Designing a minibinder against a DUF4202 domain-containing protein

How does a small protein grip a surface crowded with charges that water already solvates well? This site, on a DUF4202 domain-containing protein from Desulfobulbaceae, mixes acidic loops with arginines and aromatic side chains. A binder has to make up for the water it displaces from each polar group.

Target sequence: MNTGRWLPLVDRFVAEAFADDDSGLNLRHLRRTLHWLLELDPGADEALQIAALAHDLQRAFRDDEPAARDGFLDPVFLDHHQERGGVIVADFLRREGADAALAERVRTLISRHEEGGTDEQNLLRDADSVSFFENNCDYFLRVLAAKEGPATVRAKFAWMFERIGSEPARRIARPWYEAALARLNGLETNR

Our starting minibinder, 63 residues long: KTYVKRQYLRMKRQAEGGSEKEKELFEQAEAVFKKYEATEDPEKKKELRKEFMELLYEMPGYF

A model of the two together, with the target as the first chain:
């Protein structure tokens, strides 16, 4: 883990924000996204590391979330999630005394972490997808496929994999994605 | 505002425009949340939080 001045404080903030989520899935995902970011780019600076570690923080602050009806990929949700997550982290950094440039850089990185845009936003998006297949995909298969339907889960998996832009990240995630599809096909065959 | 309270407010808003299943999930979650808020015993409060979180995981859009 990078030992920069602000990264340890952000890790504590994220851990505290999700402390009441006994599953541990959100916190694990965020820490593994940082891990994959550094595997893909060992030279990533502290701002980018903070963005990876905190990109899903909106999921702990959902009380102002708009209604969204189109499932996991609803663009109203995704836009809010990205923008709000960036604001939350930037506000935390400012409260802790970080300069405005660091806070604004982190806000901007998180604001497009689902879809990408700049090279750094694309790297963050790719690391996010790798962590999803490593850590979250199993829950979708064990639980959400029955509740939401296999087609809805398949669409989420396809979106998460197809958005990966770099070949190194695709190479890491591909075996997990293919195994997940095989499990999902087994579920549809039995139902 | 706590994590549990924020999730309760999200579930409430989602149920207001939601399916019959979403409304039934929220009714169950609301009952648990009210006990959670009223409980001061730390061990009982932890158990109620776990019960609430199980209902939250079933609500569409949590993940």
């Amino acid at each position: 883990m990078n030992t920069g001045r602000w990264l340890p404080l952000v890790d504590r903030f994220v851990a505290e924000a999700f402390a009441d989520d006994d599953s541990g899935l959100n916190l694990r995902h965020l820490r593994r996204t940082l891990h994959w970011l550094l595997e893909l780019d060992p030279g990533a600076d502290e701002a980018l590391q903070i963005a990876a570690l905190a990109h899903d923080l909106q999921r702990a602050f959902r009380d102002d979330e708009p209604a969204a009806r189109d499932g996991f990929l609803d663009p109203v949700f995704l836009d809010h999630h990205q923008e709000r997550g960036g604001v939350i982290v930037a506000d935390f950094l400012r409260r802790e005394g970080a300069d405005a440039a660091l806070a604004e850089r982190v806000r901007t990185l998180i604001s497009r972490h689902e879809e990408g845009g700049t090279d750094e936003q694309n790297l963050l998006r790719d690391a996010d997808s790798v962590s999803f297949f490593e850590n979250n995909c199993d829950y979708f298969l064990r639980v959400l496929a029955a509740k939401e339907g296999p087609a809805t889960v398949r669409a989420k998996f396809a979106w998460m994999f197809e958005r990966i832009g770099s070949e190194p990240a695709r190479r890491i995630a591909r075996p997990w994605y293919e195994a997940a599809l095989a499990r999902l096909n087994g579920l549809e065959t039995n139902r | 505002k706590t994590y549990v309270k924020r999730q309760y407010l999200r579930m409430k808003r989602q149920a207001e425009g939601g399916s019959e299943k979403e409304k039934e999930l929220f009714e169950q979650a609301e009952a648990v949340f009210k006990k959670y808020e009223a409980t001061e015993d730390p061990e009982k409060k932890k158990e109620l939080r776990k019960e609430f979180m199980e209902l939250l995981y079933e609500m569409p859009g949590y993940f």

Every structure here is predicted, and every verdict on binding is computed from those structures rather than measured. Each design is compared with the baseline, the best sequence so far.

1. Does E to L at position 22 make the binder bind better? Result: No, predicted binding is far worse. In binder helix 2, E22 only grazes target R69, yet with leucine the complex cannot be modelled with confidence. Losing a charge attraction or exposing a greasy side chain may matter, but so faint a contact hardly explains so large a fall.

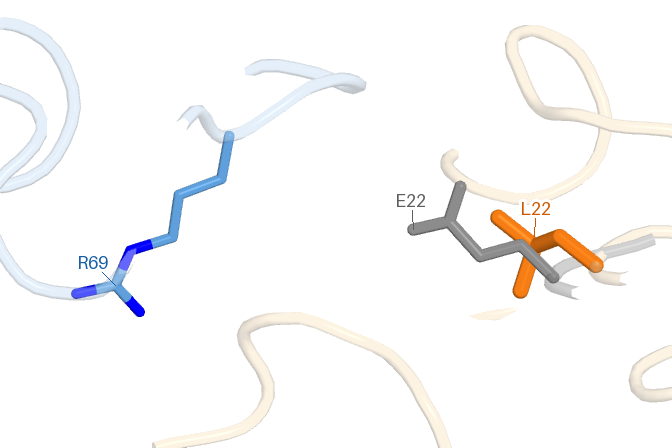
E to L at position 22 near target R69, with the old side chain gray, the new one orange and target residues blue. The close-ups each come from a single predicted structure, whose polar contacts are dashed; the discussion ignores those that don't recur across predictions.

2. Weaker or stronger: the binder with R to W at position 10? Result: Much stronger, by prediction. In helix 1, R10 forms a salt bridge with target E65 but lies against target R62, a like charge. Tryptophan rests against both and hydrogen-bonds to E65. Binder R13 also gains contact with target P66, and the backbone of binder E16 bonds to target R69. The indole plausibly relieves repulsion while offering a broad face and a hydrogen-bond donor. This design becomes the baseline.

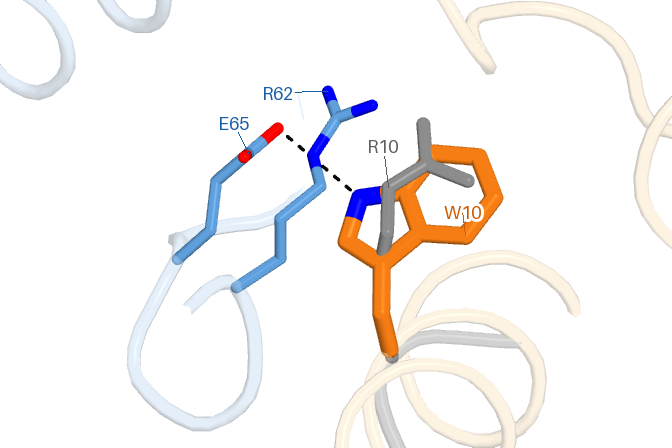
R to W at position 10, beside target R62 and E65.

3. Would Q to Y at position 7 be a step backward? Result: Yes, modelled binding worsens greatly. Q7, in helix 1, hydrogen-bonds to the backbone of target R59, whereas tyrosine leans on target A60. Binder Y3 also shifts from target D20 and D21 toward A17 and F61. The bulky ring seems to cost a hydrogen bond and dislodge its neighbour, so Q7 stays.

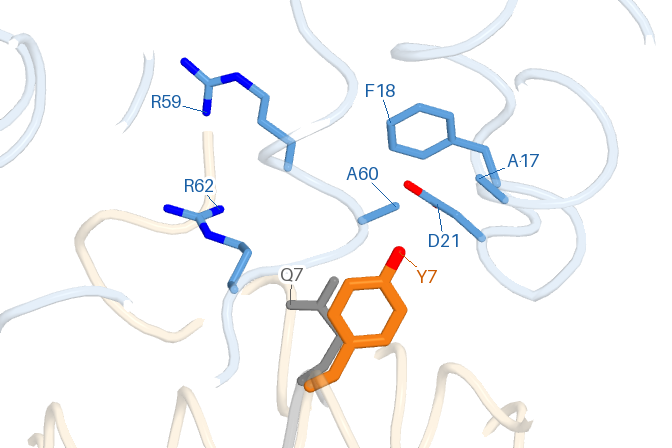
Q to Y at position 7, with target residues including R59 and A60.

4. If we replace W with E at position 10, does binding suffer? Result: Yes, it is predicted to suffer badly. Tryptophan lies against target R62 and E65, but glutamate yields no reliable arrangement of the complex. An acid might attract R62, yet it gives up the ring and probably meets repulsion from the target's acidic D63, D64 and E65.

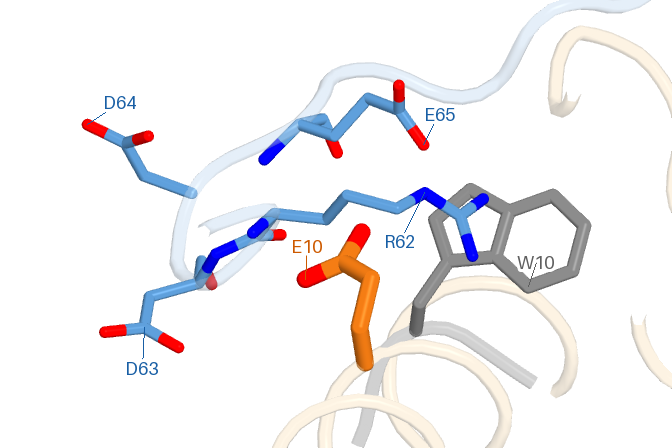
W to E at position 10, with target R62, D63, D64 and E65.

5. Is P to Y at position 60 worth keeping for binding purposes? Result: No, computed binding declines steeply. P60, in the binder's terminal loop, just brushes target E148. Tyrosine finds no lasting partner, and binder Y57 loses its hydrogen bond to the backbone of target S23. Proline restricts backbone motion, so its value may lie in shaping the loop.

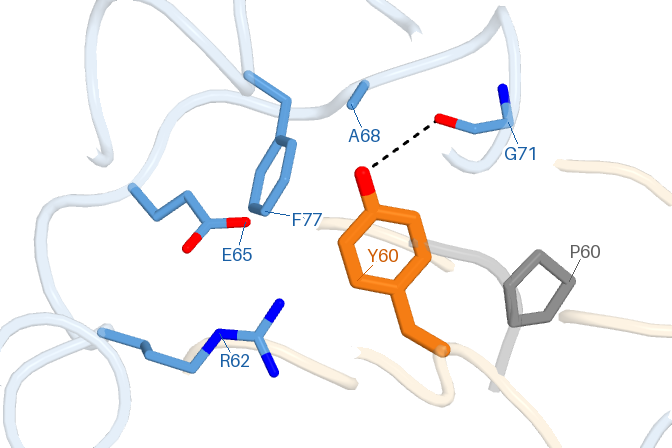
P to Y at position 60, with the old binder laid onto the new pose near target R62, E65, A68, G71 and F77.

6. If the binder carries E to P at position 58, does binding get stronger? Result: No, it is expected to weaken greatly. E58, at the end of helix 3, forms a salt bridge with target K147; proline touches target L144 instead. The binder's tail picks up contacts with target F72 and R59, while distant binder R6 loses its salt bridge to target D63. Lacking both charge and a backbone NH, proline may redirect the tail and shift the whole binder.

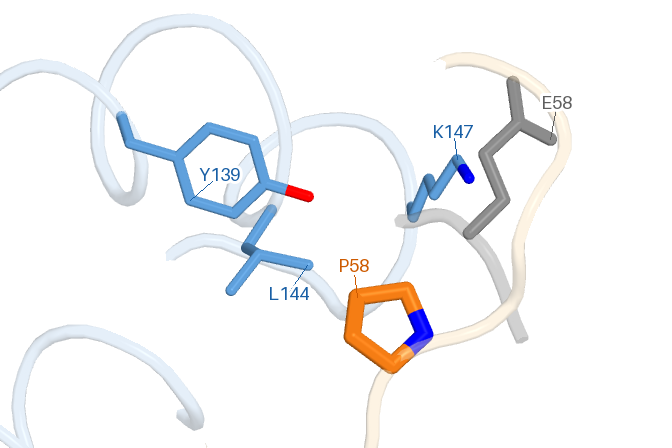
E to P at position 58, with the old binder laid onto the new pose near target Y139, L144 and K147.

7. Does Y to H at position 3 improve binding? Result: No, the prediction is far worse. Y3, early in helix 1, nestles among target F18, D20, D21 and A60. With histidine, the binder has no dependable placement. The smaller, more polar ring probably cannot span these residues as tyrosine does.

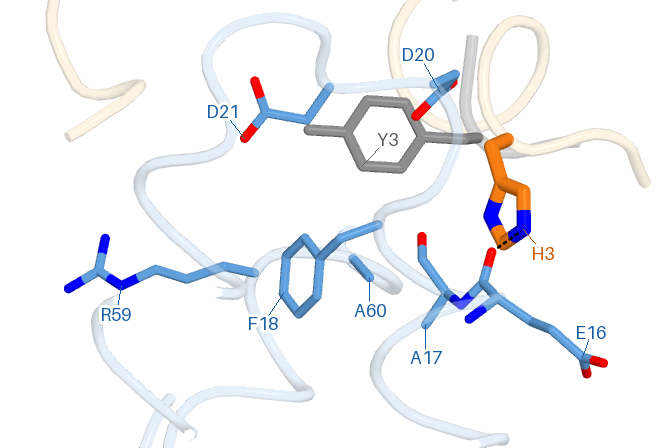
Y to H at position 3, with target residues including F18, D20, D21 and A60.

8. Weaker or stronger: the binder with Y to N at position 3? Result: Far weaker, as modelled. Again no trustworthy complex emerges. Asparagine can form hydrogen bonds, but its short amide offers little surface to target F18 and A60. Polarity alone appears insufficient at this spot, and the baseline retains Y3.

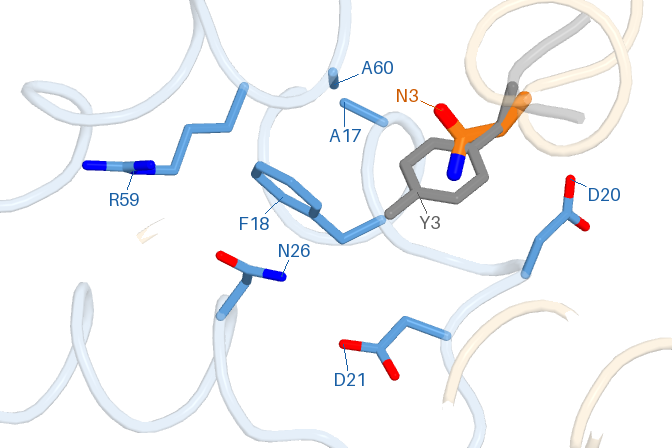
Y to N at position 3, among target residues including F18, D21, N26 and A60.

9. Would R to K at position 49 set the binder back? Result: No, predicted binding more or less stands still. From helix 3, either side chain lies against target D20 and forms salt bridges with target D20 and D22, so lysine seems an adequate source of positive charge. A new hydrogen bond from binder Q14 to the backbone of target A68 brings no clear benefit. R49 stays.

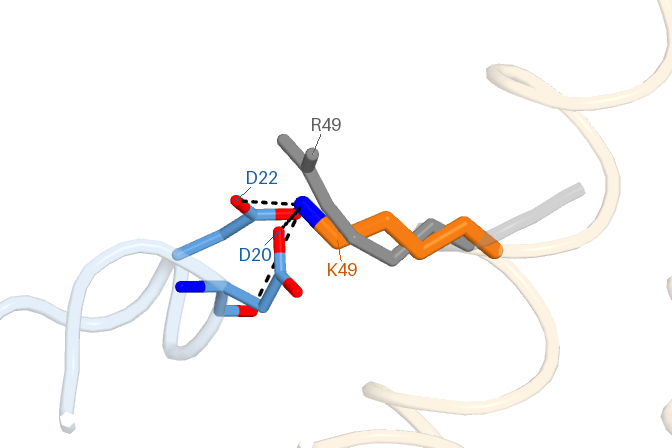
R to K at position 49, beside target D20 and D22.

10. If we replace W with Q at position 10, does binding suffer? Result: Yes, computed binding suffers severely. The fit against target R62 and E65 gives way to a complex too uncertain to interpret. Glutamine is neutral and can donate a hydrogen bond, so those properties alone seem not to explain tryptophan's advantage. Tryptophan and arginine both offer more reach and surface than glutamine or glutamate, which may be what this position needs.

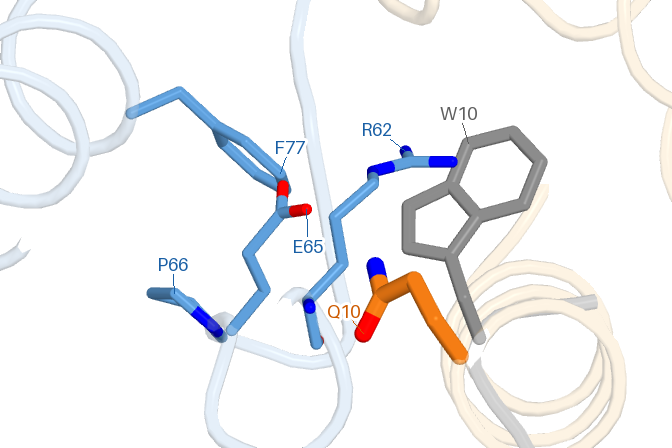
W to Q at position 10, with target R62, E65, P66 and F77.

11. Is Y to M at position 36 worth adopting? Result: Not especially; modelled binding barely changes. Neither residue, in helix 2, keeps in touch with the target, which probably explains the tolerance. Elsewhere, binder R49 trades its packing and salt bridge with target D20 for a hydrogen bond to that residue's backbone. The baseline keeps Y36.

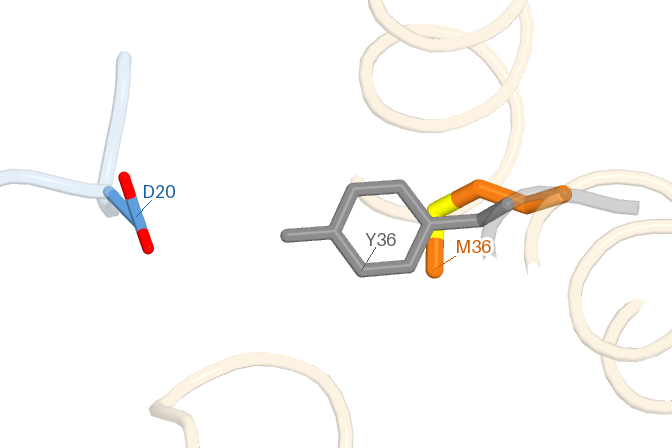
Y to M at position 36, shown with target D20.

12. If the binder carries R to Q at position 49, does binding strengthen? Result: No, it is predicted to stay about the same. Glutamine gives up the salt bridges to target D20 and D22 but still rests on D20 and hydrogen-bonds to it. Binder Q14 again reaches the backbone of target A68. Since arginine, lysine and glutamine fare alike, a long polar side chain appears sufficient. The baseline is unchanged.

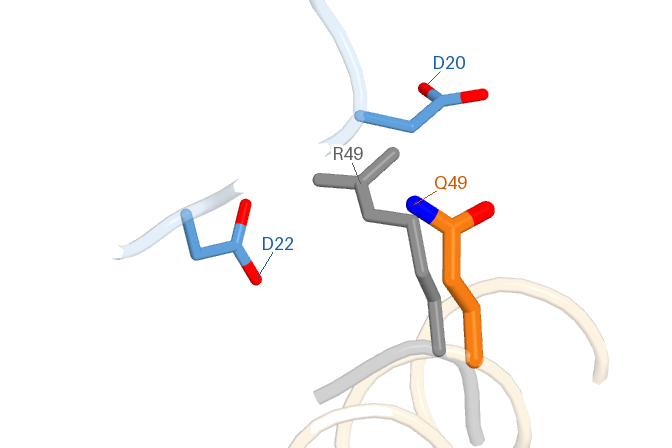
R to Q at position 49, beside target D20 and D22.

13. Does F to I at position 63 make the binder bind better? Result: Yes, predicted binding goes up. At the binder's tip, F63 contacts target Y139, F140 and L144, while isoleucine settles against target F72 and F140. The backbones of binder Y57 and M59 gain hydrogen bonds to target K147, and binder R49 gains one to D20's backbone, though bonds to target R69, S23 and R62 are lost. The compact, branched side chain may let the tail seat better. This design, carrying W10 and I63, becomes the baseline.

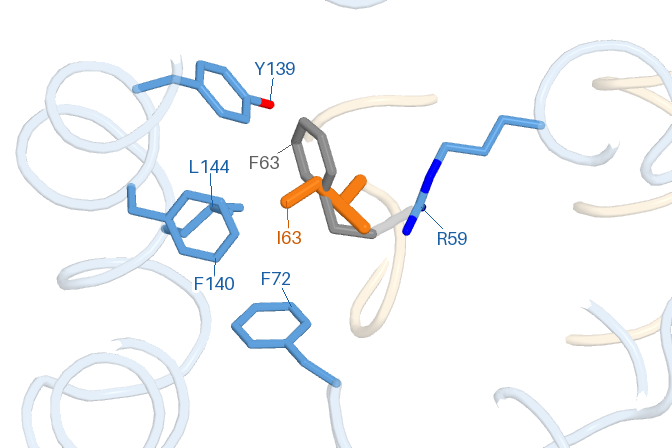
F to I at position 63, with target R59, F72, Y139, F140 and L144.

14. Weaker or stronger: the binder with V to A at position 4? Result: Much weaker in the prediction. V4, in helix 1, has no persistent target contact, whereas alanine's backbone hydrogen-bonds to target D20. Binder Q7 and R13 gain contacts too, but binder R6 and L9 stop packing against target D63, and binder K50 leaves target D22. Valine may help position the helix, though the contacts do not settle the cause.

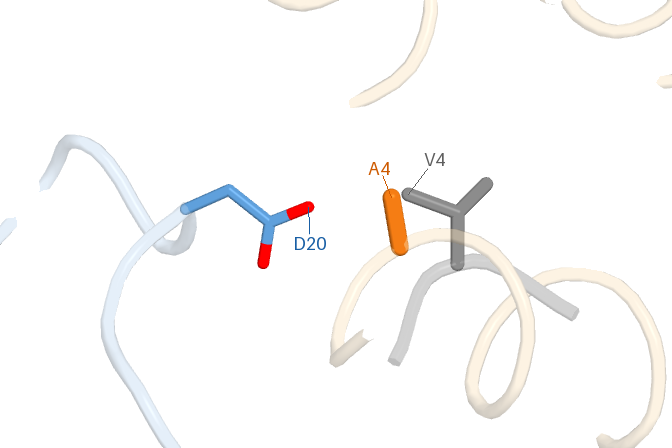
V to A at position 4, near target D20.

15. Would P to K at position 60 be a step backward? Result: Yes, a large one in computed binding. Proline skims target K147 and E148, and lysine only skims target A68, F72 and K147. Around it, the backbones of binder Y57 and Y62 lose hydrogen bonds to K147, and that of binder G61 loses its bond to E148. As with tyrosine here, the likely cost is a less well organized loop.

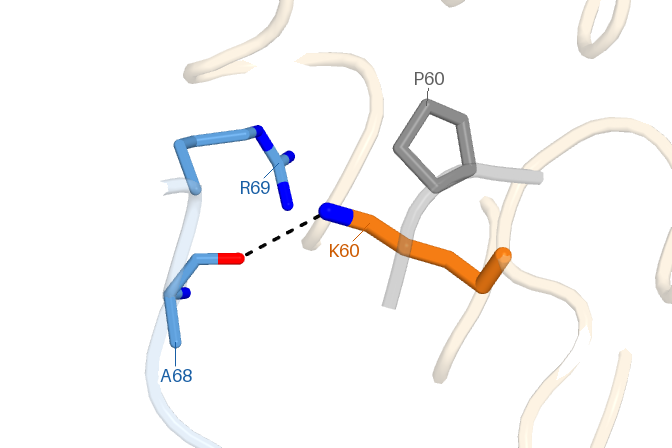
P to K at position 60, with the old binder laid onto the new pose near target A68 and R69.

16. If we replace Y with W at position 3, does binding suffer? Result: Yes, it is expected to suffer heavily. Tryptophan keeps contact with target D20 and D21 but loses F18 and A60. Binder R6 exchanges its salt bridge with target D63 for a bond to A60's backbone, and binder K50 parts from target D22. With both smaller and larger replacements faring poorly, tyrosine's particular shape seems to matter.

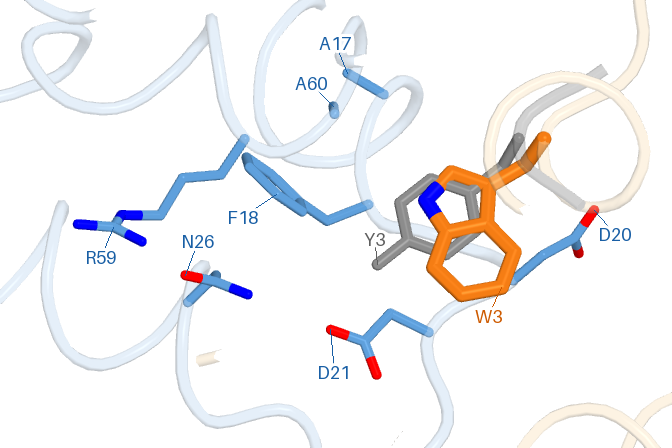
Y to W at position 3, with target residues including F18, D20, D21 and A60.

The best design overall combines R to W at position 10 with F to I at position 63. Its interface is modelled with confidence, and it is predicted to bind far better than the start.

Final sequence: KTYVKRQYLWMKRQAEGGSEKEKELFEQAEAVFKKYEATEDPEKKKELRKEFMELLYEMPGYI

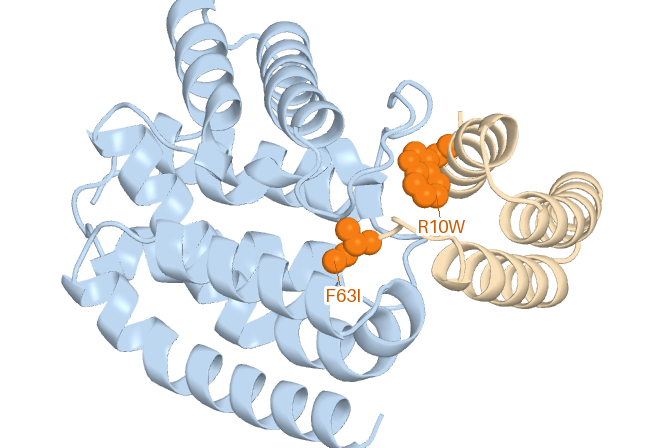
The whole final complex, with the target pale blue, the binder pale orange and the changed side chains, W10 and I63, as orange spheres.

So what does this target want? Along binder helix 1, the predictions favor tyrosine at position 3 against target F18, D20, D21 and A60, glutamine at position 7 to reach the backbone of target R59, and tryptophan at position 10 to cover target R62 while bonding to E65. At the other end, they favor proline at position 60, apparently to present the tail's backbone to target K147 and E148, and the branched, nonpolar isoleucine at position 63 against target F72 and F140. Position 49 accepts long polar side chains, positive or neutral, and position 36 tolerates methionine.

The predictions discourage resizing the side chain at position 3, a bulky ring at position 7, smaller polar residues at position 10, and proline at position 58. They also favor leaving binder V4, E22 and P60 in place: a residue that scarcely meets the target may still support the ones that do.